Researcher: The target is the DinG family ATP-dependent helicase YoaA from Staphylococcus, possibly a single domain of it.
Target sequence: MGMATYAVVDLETTGNQLDFDDIIQIGITFVRNNQIIDTYHSMIRTNLEIPPFIQALTSIEENMLQQAPYFNQVAQEIYDKIKDCIFVAHNVDFDLNFIKKAFKDCNIQYRPKKVIDTLEIFKIAFPTDKSYH
Starting antibody, heavy and light variable chains, each numbered sequentially: VH: DVQLQESGPSLVKPSQTLSLTCSVTGDSISGSSWSWIRKFPGNRLEYMGYVYRKGRPAYNPSLKSRISITRDTSKNQYYLDLNSVTTEDTATYYCANSDSDYWGQGTLVTVSA VL: DIVLTQSPATLSVTPGNSVSLSCRASQSISKFLHWYQQKSHESPRLLIKAAKILESGIPSRFSGSGSGTDFTLSINSVETEDFGMYFCQQAYSLPFTFGGGTKLEIK

Predicted structure:
Amino acid sequence: MGMATYAVVDLETTGNQLDFDDIIQIGITFVRNNQIIDTYHSMIRTNLEIPPFIQALTSIEENMLQQAPYFNQVAQEIYDKIKDCIFVAHNVDFDLNFIKKAFKDCNIQYRPKKVIDTLEIFKIAFPTDKSYH
Amino acid sequence: DVQLQESGPSLVKPSQTLSLTCSVTGDSISGSSWSWIRKFPGNRLEYMGYVYRKGRPAYNPSLKSRISITRDTSKNQYYLDLNSVTTEDTATYYCANSDSDYWGQGTLVTVSA
Amino acid sequence: DIVLTQSPATLSVTPGNSVSLSCRASQSISKFLHWYQQKSHESPRLLIKAAKILESGIPSRFSGSGSGTDFTLSINSVETEDFGMYFCQQAYSLPFTFGGGTKLEIK
């Protein structure tokens, strides 16, 4: 409870298809006792082509990724930071599935004990609102 | 098993706003991007625009002054509003996910005085 | 806007024979081309994404090839359920334009 750390994960990807798209940006906000205690941010290099509309949509251009690490170069660091955290994301299946696959490709098995979807919590609290994150 | 269904008026008068709803079942709309496409008489397809999974819309430039695509995640619905319609907007309107592997059945909208 | 030109406009074929449908883009769109089938009174059905990737549930007799400006949809051993309209669509830049279609009909 008061000792639990929440890792609030937000990804950008080349697309929505788990088997065909890559993570290109990862942001994590670490929260404990309702306070932000740390952040992590990295661009992630991909060998996939990124169409102009994706670059415009994400504000991530291919040249920004050329100096970025591949996921396998930062995988252990990210894993060590989140392995004991509660995994949190908006529409969590998207971010969780992408990050699990990225770890698996690096021979790391990521199995968070708890997963929280802020979208489902928001839907329960404000079911009549027309706008969400 | 994702299903999409368009609903709205089948007849709209010129100069009015065409408003359509896409109801989505089997998945949350917040996790994906969602599109509107229309098919004119004569089999010409036109991409109208989408709403990104994080909420930002993007539009076909030819429609940008008249189009709005919005969503209500609590209802699992997204919407098309097309302002100032003319008879040239008569078409079958489809909703679809952005990957285009799920489509609604389409709804014919006729713009006529 | 990126123009997609499909040819031929109509293709007549006897079931069992193989066919190829062409889609040509007015500029390079890399691999970002989709192929759809649409039968009368139905919604479009995605067949091929990103030029070459067969969509789940689509028979293996369908295949796609090409990159840049020239793309081909191939159907080995056409079956009676394959007749209908075929459209290509570029997913490279807005607006994501469609080709004019090829009608595949029984000979």
Structures and outcomes here are all computed, so experiments could show binding effects that differ from these predictions.

Researcher: The first round pairs heavy-chain Ser33Asp + light-chain Tyr92Trp. Ser33, in CDR-H1, only grazes target Asn16, while Tyr92, in CDR-L3, lies against target Pro52. What happens?

Modeller: Predicted affinity increases, and both mutations enter the parent sequence. Asp33 now hydrogen-bonds to Asn16, and Trp92 covers Glu49, Pro51 and Pro52. The larger aromatic ring probably suits this proline-rich patch, though the round doesn't separate the two changes.

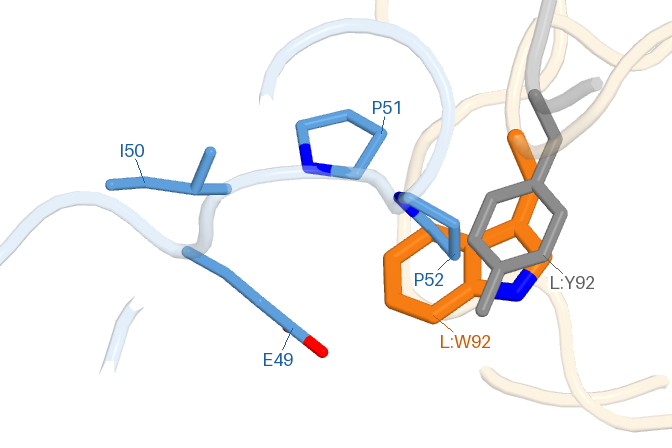
Light-chain Tyr92Trp near target Glu49, Ile50, Pro51 and Pro52, with the old side chain gray, the new one orange and the target's residues blue. Here and below, any dashes link polar atoms that lie close in one sampled model; the text counts only contacts that most of the models share.

Researcher: Next come heavy-chain Ala58Leu + Ser98Gly and light-chain Ile53Thr + Phe96Met. Ala58 (CDR-H2) and Ser98 (CDR-H3) have no steady target contact. Ile53 (CDR-L2) packs against target Phe20, and Phe96 (CDR-L3) against target Phe53.

Modeller: This set is predicted to strengthen binding, so all four are carried forward. Leu58 settles against Phe53, Ala56 and Leu57, and Met96 keeps Phe53. Heavy-chain Tyr50 and light-chain Leu94 also reach Phe53, and Trp92 forms a backbone-to-backbone hydrogen bond with it. Thr53 loses Phe20, and Gly98 touches nothing steadily. The likeliest help is leucine's added greasy surface, but the four are not tested apart.

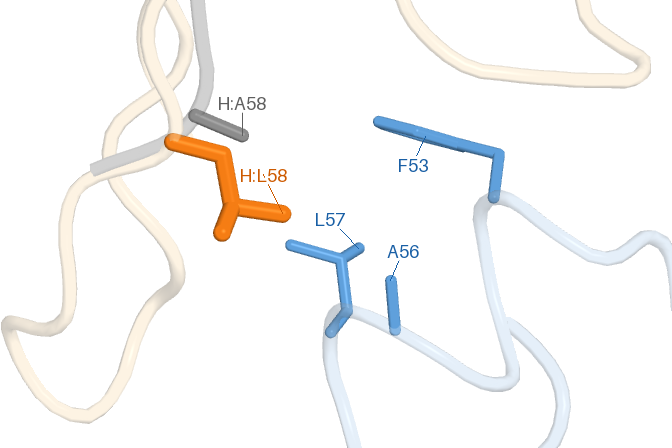
Heavy-chain Ala58Leu near target Phe53, Ala56 and Leu57.

Researcher: Now heavy-chain Ser28Asp + Tyr50Gln. Ser28 (CDR-H1) brushes target Asn91 and Leu119; Tyr50 (CDR-H2) packs on target Phe53 and Leu57.

Modeller: Predicted affinity is essentially unchanged, and the parent sequence stays as it was. Gln50 keeps Leu57 but gives up Phe53, while heavy-chain Tyr47 picks Phe53 up, which may offset the loss. Asp28 merely brushes Leu119.

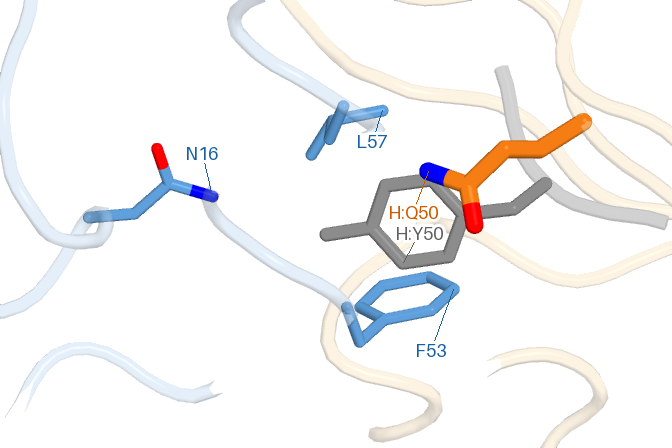
Heavy-chain Tyr50Gln near target Asn16, Phe53 and Leu57.

Researcher: Four heavy-chain mutations follow: Asp33Glu + Tyr52Val + Leu58Tyr + Asp99Glu. Asp33 hydrogen-bonds to target Asn16, and Asp99 (CDR-H3) to target Gln17. Tyr52 (CDR-H2) hydrogen-bonds to target Glu12 and also packs on Leu57. Leu58 covers Phe53, Ala56 and Leu57.

Modeller: Predicted affinity falls sharply, and the parent sequence is kept. The model finds no bound arrangement it trusts, so new contacts can't be read. Valine has no polar group to replace tyrosine's bond to Glu12, which may contribute, but blame can't be divided among the four.

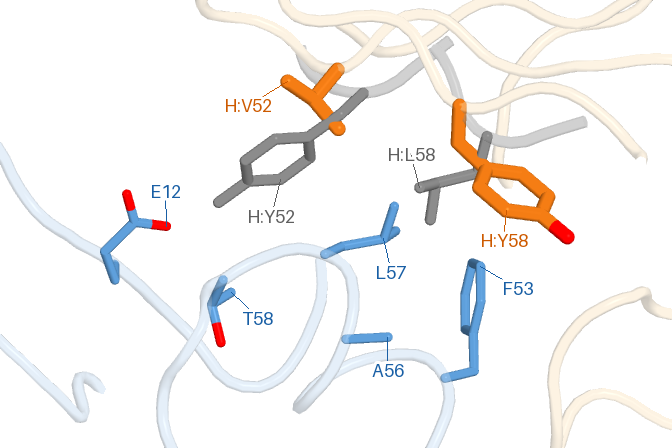
Heavy-chain Tyr52Val and Leu58Tyr near target Glu12, Phe53, Ala56, Leu57 and Thr58.

Researcher: What about heavy-chain Asp33Ser + Leu58Ala with light-chain Trp92Tyr + Met96Phe? Asp33 bonds to target Asn16, Leu58 covers Phe53, Ala56 and Leu57, Trp92 spans Glu49 to Pro52 and bonds to Phe53 through its backbone, and Met96 packs on Phe53.

Modeller: The set is predicted to weaken binding greatly, and none of it is kept. Ser33 retains the Asn16 bond and Phe96 still meets Phe53. But Ala58 has no steady contact, Tyr92 holds only Pro52, and light-chain Leu94 loses Phe53. Lost hydrophobic cover is a plausible cause.

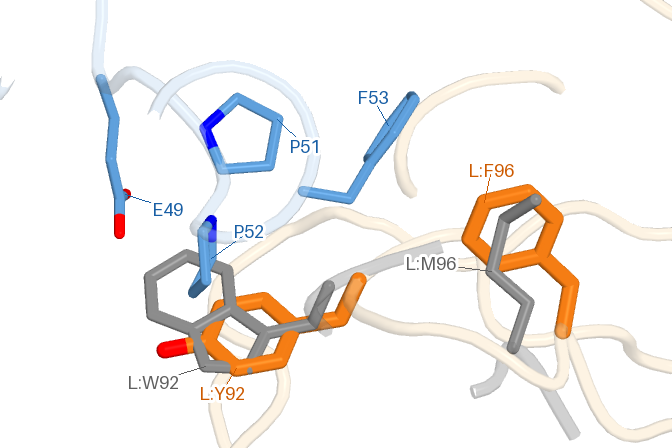
Light-chain Trp92Tyr and Met96Phe near target Glu49, Pro51, Pro52 and Phe53.

Researcher: This round takes just two of those, heavy-chain Leu58Ala + light-chain Trp92Tyr, leaving Asp33 and Met96 alone. The old contacts are the ones just described.

Modeller: Predicted affinity decreases, though less than with all four, and the parent sequence stands. Ala58 only skims Leu57. Tyr92 keeps Pro52 and the backbone bond to Phe53, but loses Glu49 and Pro51. Both new side chains are smaller, which probably leaves the hydrophobic patch less covered.

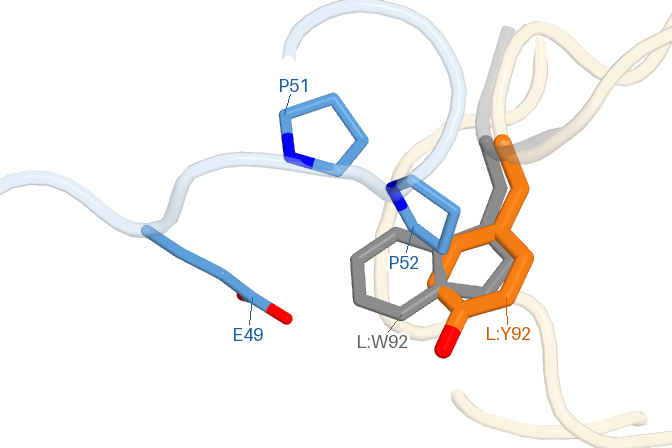
Light-chain Trp92Tyr near target Glu49, Pro51 and Pro52.

Researcher: Then heavy-chain Asp99Gln + light-chain Met96Trp. Asp99 hydrogen-bonds to target Gln17, and Met96 sits on target Phe53.

Modeller: This pair is predicted to weaken binding, so the parent sequence doesn't change. Gln99 keeps its bond to Gln17 and adds packing there, and Trp96 still meets Phe53. The visible loss is elsewhere: heavy-chain Tyr50 no longer packs on Phe53. Tryptophan's bulk may crowd that area, but this is tentative.

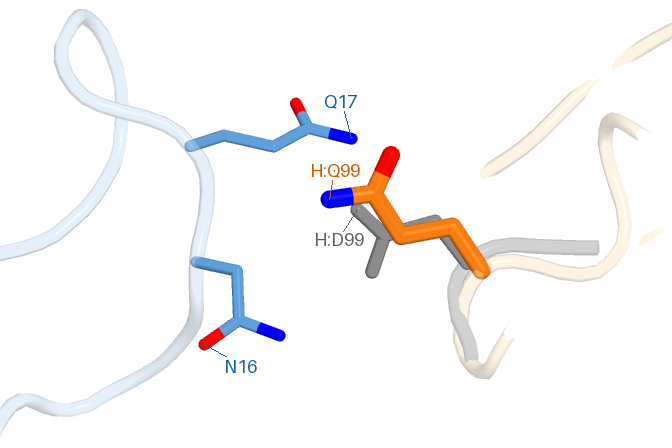
Heavy-chain Asp99Gln near target Asn16 and Gln17.

Researcher: Four together now: heavy-chain Ser28His + Gly31Asp + Tyr50Phe, and light-chain Ser30Gly. Ser28 and Gly31 (CDR-H1) only graze the target around Asn91, Tyr50 packs on Phe53 and Leu57, and light-chain Ser30 (CDR-L1) hydrogen-bonds to target Glu49.

Modeller: Predicted affinity drops, and the parent sequence remains. Phe50 keeps Leu57 but not Phe53, and His28 and Asp31 still only graze. Gly30 has no side chain with which to bond to Glu49, a likely part of the cost. Heavy-chain Leu58 also loses Ala56, while light-chain Ser93 gains Pro52.

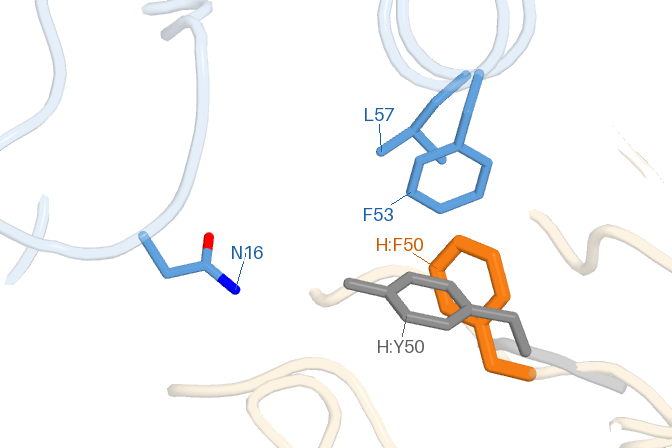
Heavy-chain Tyr50Phe near target Asn16, Phe53 and Leu57.

Researcher: Two light-chain mutations next: Phe32Met + Trp92Asn. Phe32 (CDR-L1) packs on target Glu49 and Pro51; Trp92 covers Glu49, Pro51 and Pro52 and has the backbone bond to Phe53.

Modeller: There is a large fall in predicted affinity, and neither is adopted. No trustworthy bound arrangement emerges, so the new contacts are unknown. Small, polar asparagine is probably a poor stand-in for tryptophan against prolines, but Phe32Met may matter too.

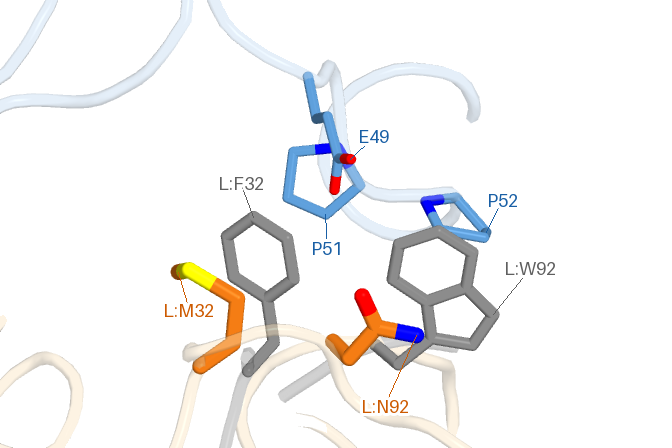
Light-chain Trp92Asn and Phe32Met near target Glu49, Pro51 and Pro52.

Researcher: Heavy-chain Arg53Thr + light-chain Leu94Tyr comes next. Arg53 (CDR-H2) packs on target Phe94, and Leu94 (CDR-L3) on target Phe53.

Modeller: Binding is predicted to weaken severely; the parent sequence stays. Tyr94 still packs on Phe53, but Thr53 has no steady contact, probably because it is much shorter than arginine. Also gone are Asp33's bond to Asn16, Lys54's salt bridge with Glu12, and light-chain Phe32's contact with Glu49.

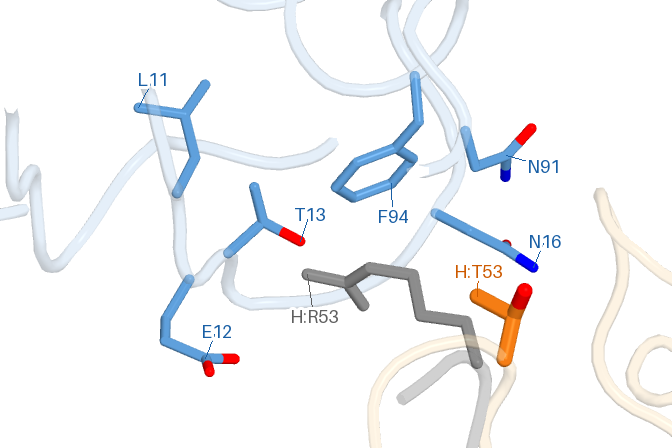
Heavy-chain Arg53Thr near target Leu11, Glu12, Thr13, Asn16, Asn91 and Phe94.

Researcher: And heavy-chain Asp33His + Asp99Glu, where the two aspartates bond to target Asn16 and Gln17 respectively?

Modeller: Predicted affinity goes down, and the parent sequence is unchanged. His33 keeps the Asn16 bond. Glu99 now bonds to Asn16 and only packs on Gln17, perhaps because its side chain is longer. Leu58 loses Ala56, and light-chain Ser93 gains Pro52.

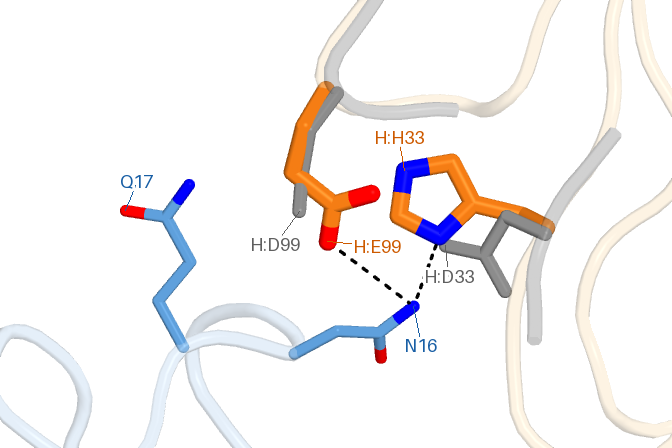
Heavy-chain Asp99Glu and Asp33His near target Asn16 and Gln17.

Researcher: Here the round is heavy-chain Tyr50Thr + Lys54Leu. Tyr50 packs on Phe53 and Leu57. Lys54 (CDR-H2) forms salt bridges with target Asp10 and Glu12 and hydrogen-bonds to the backbone of Leu11.

Modeller: The pair is predicted to weaken binding, so the parent sequence holds. Thr50 keeps only Leu57, and Leu54 just skims Asp10 and Glu12. An uncharged leucine cannot form salt bridges with those acids, a likely cost. Arg53 gains a salt bridge with Asp10, Ser30 reaches His90 and Tyr52 reaches Thr58, but Asp33 loses Asn16.

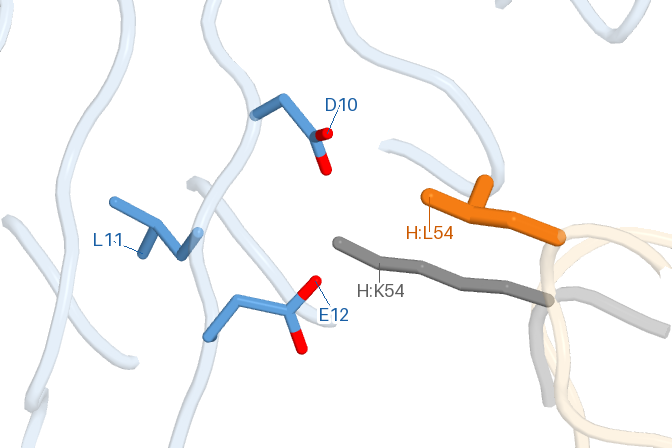
Heavy-chain Lys54Leu near target Asp10, Leu11 and Glu12.

Researcher: Now heavy-chain Arg53Ser + light-chain Trp92Val. Arg53 packs on Phe94; Trp92 lies over Glu49, Pro51 and Pro52, with its backbone bonded to Phe53.

Modeller: Predicted affinity plunges, and both are dropped. Again the model offers no reliable bound arrangement. Each replacement is much smaller than the original, so lost reach and cover may be to blame, in unknown shares.

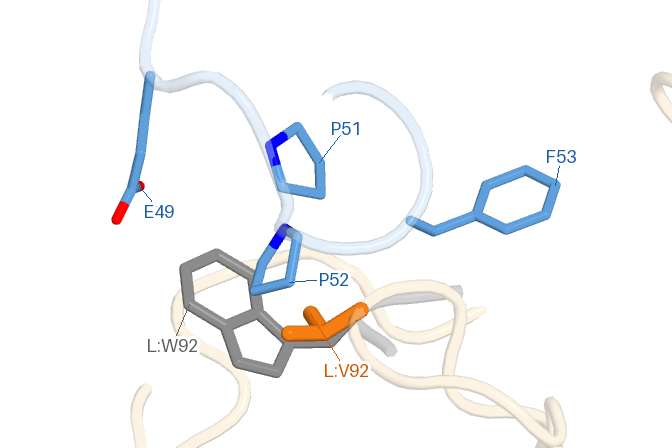
Light-chain Trp92Val, laid onto the earlier design's pose, near target Glu49, Pro51, Pro52 and Phe53.

Researcher: A single mutation this time, heavy-chain Ser32Arg in CDR-H1. Ser32 has no steady target contact.

Modeller: It is predicted to strengthen binding, and Arg32 joins the parent sequence. Yet the arginine does no more than brush Asn91, so the contacts don't explain the gain.

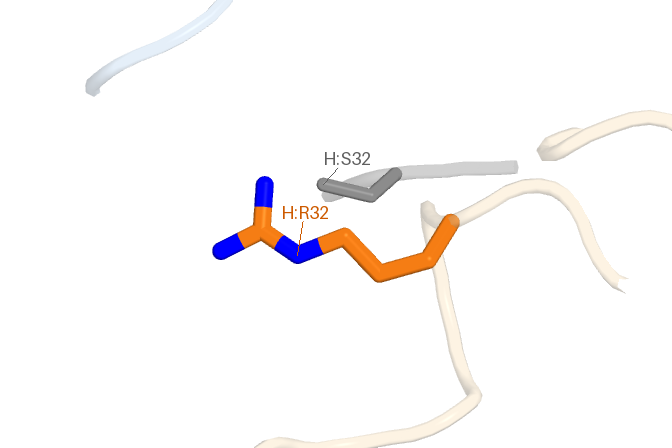
Heavy-chain Ser32Arg, with no target residue close enough to be drawn.

Researcher: Heavy-chain Pro57Ile (CDR-H2) + light-chain Lys52Thr (CDR-L2) is next. Neither old residue has a steady contact with the target.

Modeller: Predicted affinity rises, and both mutations are carried forward. Neither Ile57 nor Thr52 touches the target steadily either, so the cause stays open, as does each one's share.

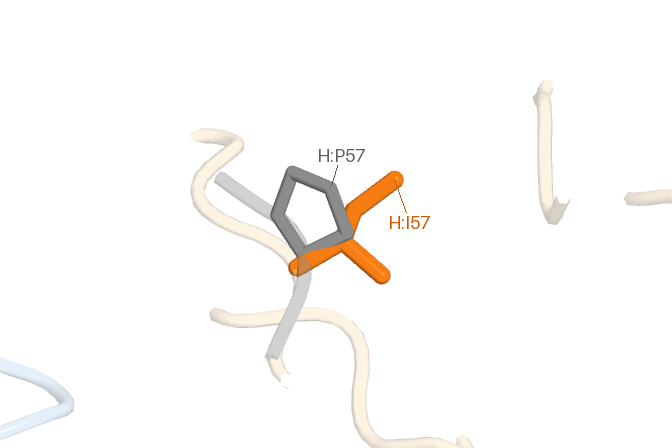
Heavy-chain Pro57Ile, with no target residue close enough to be drawn.

Researcher: How does heavy-chain Tyr52Pro + light-chain Ser93His fare? Tyr52 hydrogen-bonds to Glu12 and packs on Glu12, Leu57 and Thr58. Ser93 (CDR-L3) grazes Pro52 and Phe53.

Modeller: Badly: a large loss of predicted affinity, with the parent sequence retained. His93 packs on Pro52, but Pro52 of the heavy chain reaches only Leu57. Proline lacks tyrosine's hydroxyl and aromatic ring, which probably hurts. Ser30's bond to His90, Lys54's packing on Glu12 and Arg56's bond to the Leu57 backbone disappear too.

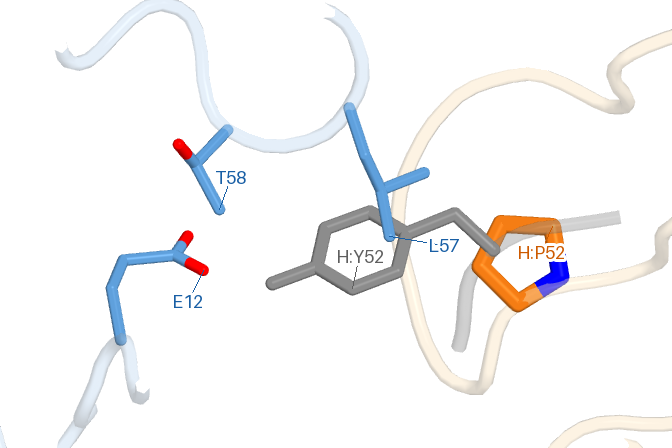
Heavy-chain Tyr52Pro near target Glu12, Leu57 and Thr58.

Researcher: Heavy-chain Arg53Ala, alone. Arg53 hydrogen-bonds to the backbone of target Leu11 and packs on Phe94.

Modeller: Predicted affinity falls a long way, and the parent sequence keeps its arginine. Ala53 makes no steady contact, and neighbouring Lys54 loses its salt bridge with Glu12. With nothing else changed, the loss traces to this position; alanine is probably too short and nonpolar to do arginine's work.

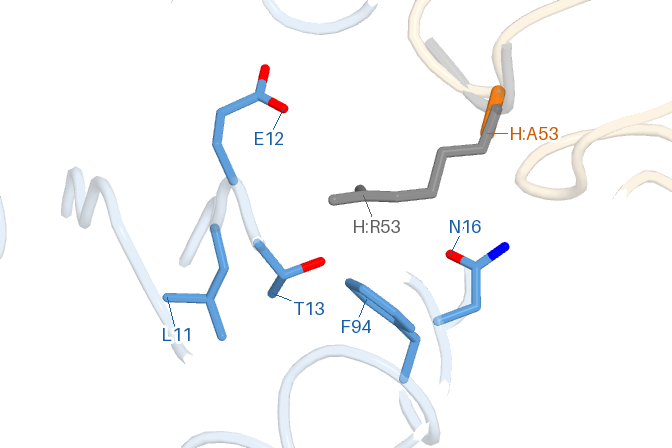
Heavy-chain Arg53Ala near target Leu11, Glu12, Thr13, Asn16 and Phe94.

Researcher: Which sequence is the overall best?

Modeller: The parent sequence as it stood after Pro57Ile + Lys52Thr, with predicted affinity far above the start.
Best design, heavy and light chains: VH: DVQLQESGPSLVKPSQTLSLTCSVTGDSISGRDWSWIRKFPGNRLEYMGYVYRKGRILYNPSLKSRISITRDTSKNQYYLDLNSVTTEDTATYYCANGDSDYWGQGTLVTVSA VL: DIVLTQSPATLSVTPGNSVSLSCRASQSISKFLHWYQQKSHESPRLLIKAATTLESGIPSRFSGSGSGTDFTLSINSVETEDFGMYFCQQAWSLPMTFGGGTKLEIK

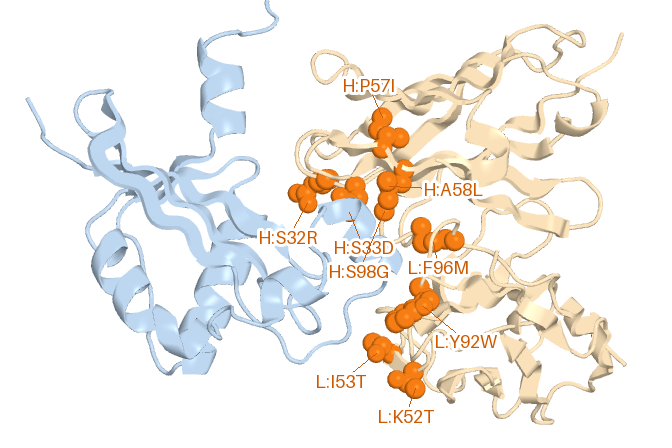
The whole final complex, target pale blue and binder pale orange, with side chains that differ from the start as orange spheres.

Researcher: So what does this target want from a binder?

Modeller: The predictions favor a charged, polar heavy-chain edge beside a hydrophobic centre. Heavy-chain Arg53 is the clearest requirement: alanine alone is very costly, and the rounds with threonine or serine fare just as badly. Next to it, Lys54 should probably stay basic to face Asp10 and Glu12, and Tyr52 should stay a tyrosine, since valine and proline both appear in heavily losing sets.

Around Phe53, Leu57 and the prolines, they favor leucine at heavy-chain 58 and tryptophan at light-chain 92. Smaller side chains at either position appear only in losing rounds, though always with other mutations. Light-chain Met96 looks suitable, with phenylalanine and tryptophan unproven. Heavy-chain Tyr50 seems more tolerant, as glutamine there costs nothing overall in its pair.

Aspartate is the best supported choice at heavy-chain 33 and 99, near Asn16 and Gln17. Replacements there often keep a hydrogen bond yet sit in weaker sets, so a bond alone is no guarantee. Finally, Arg32 helps on its own without a clear contact, a reminder that the visible interface doesn't explain every predicted gain.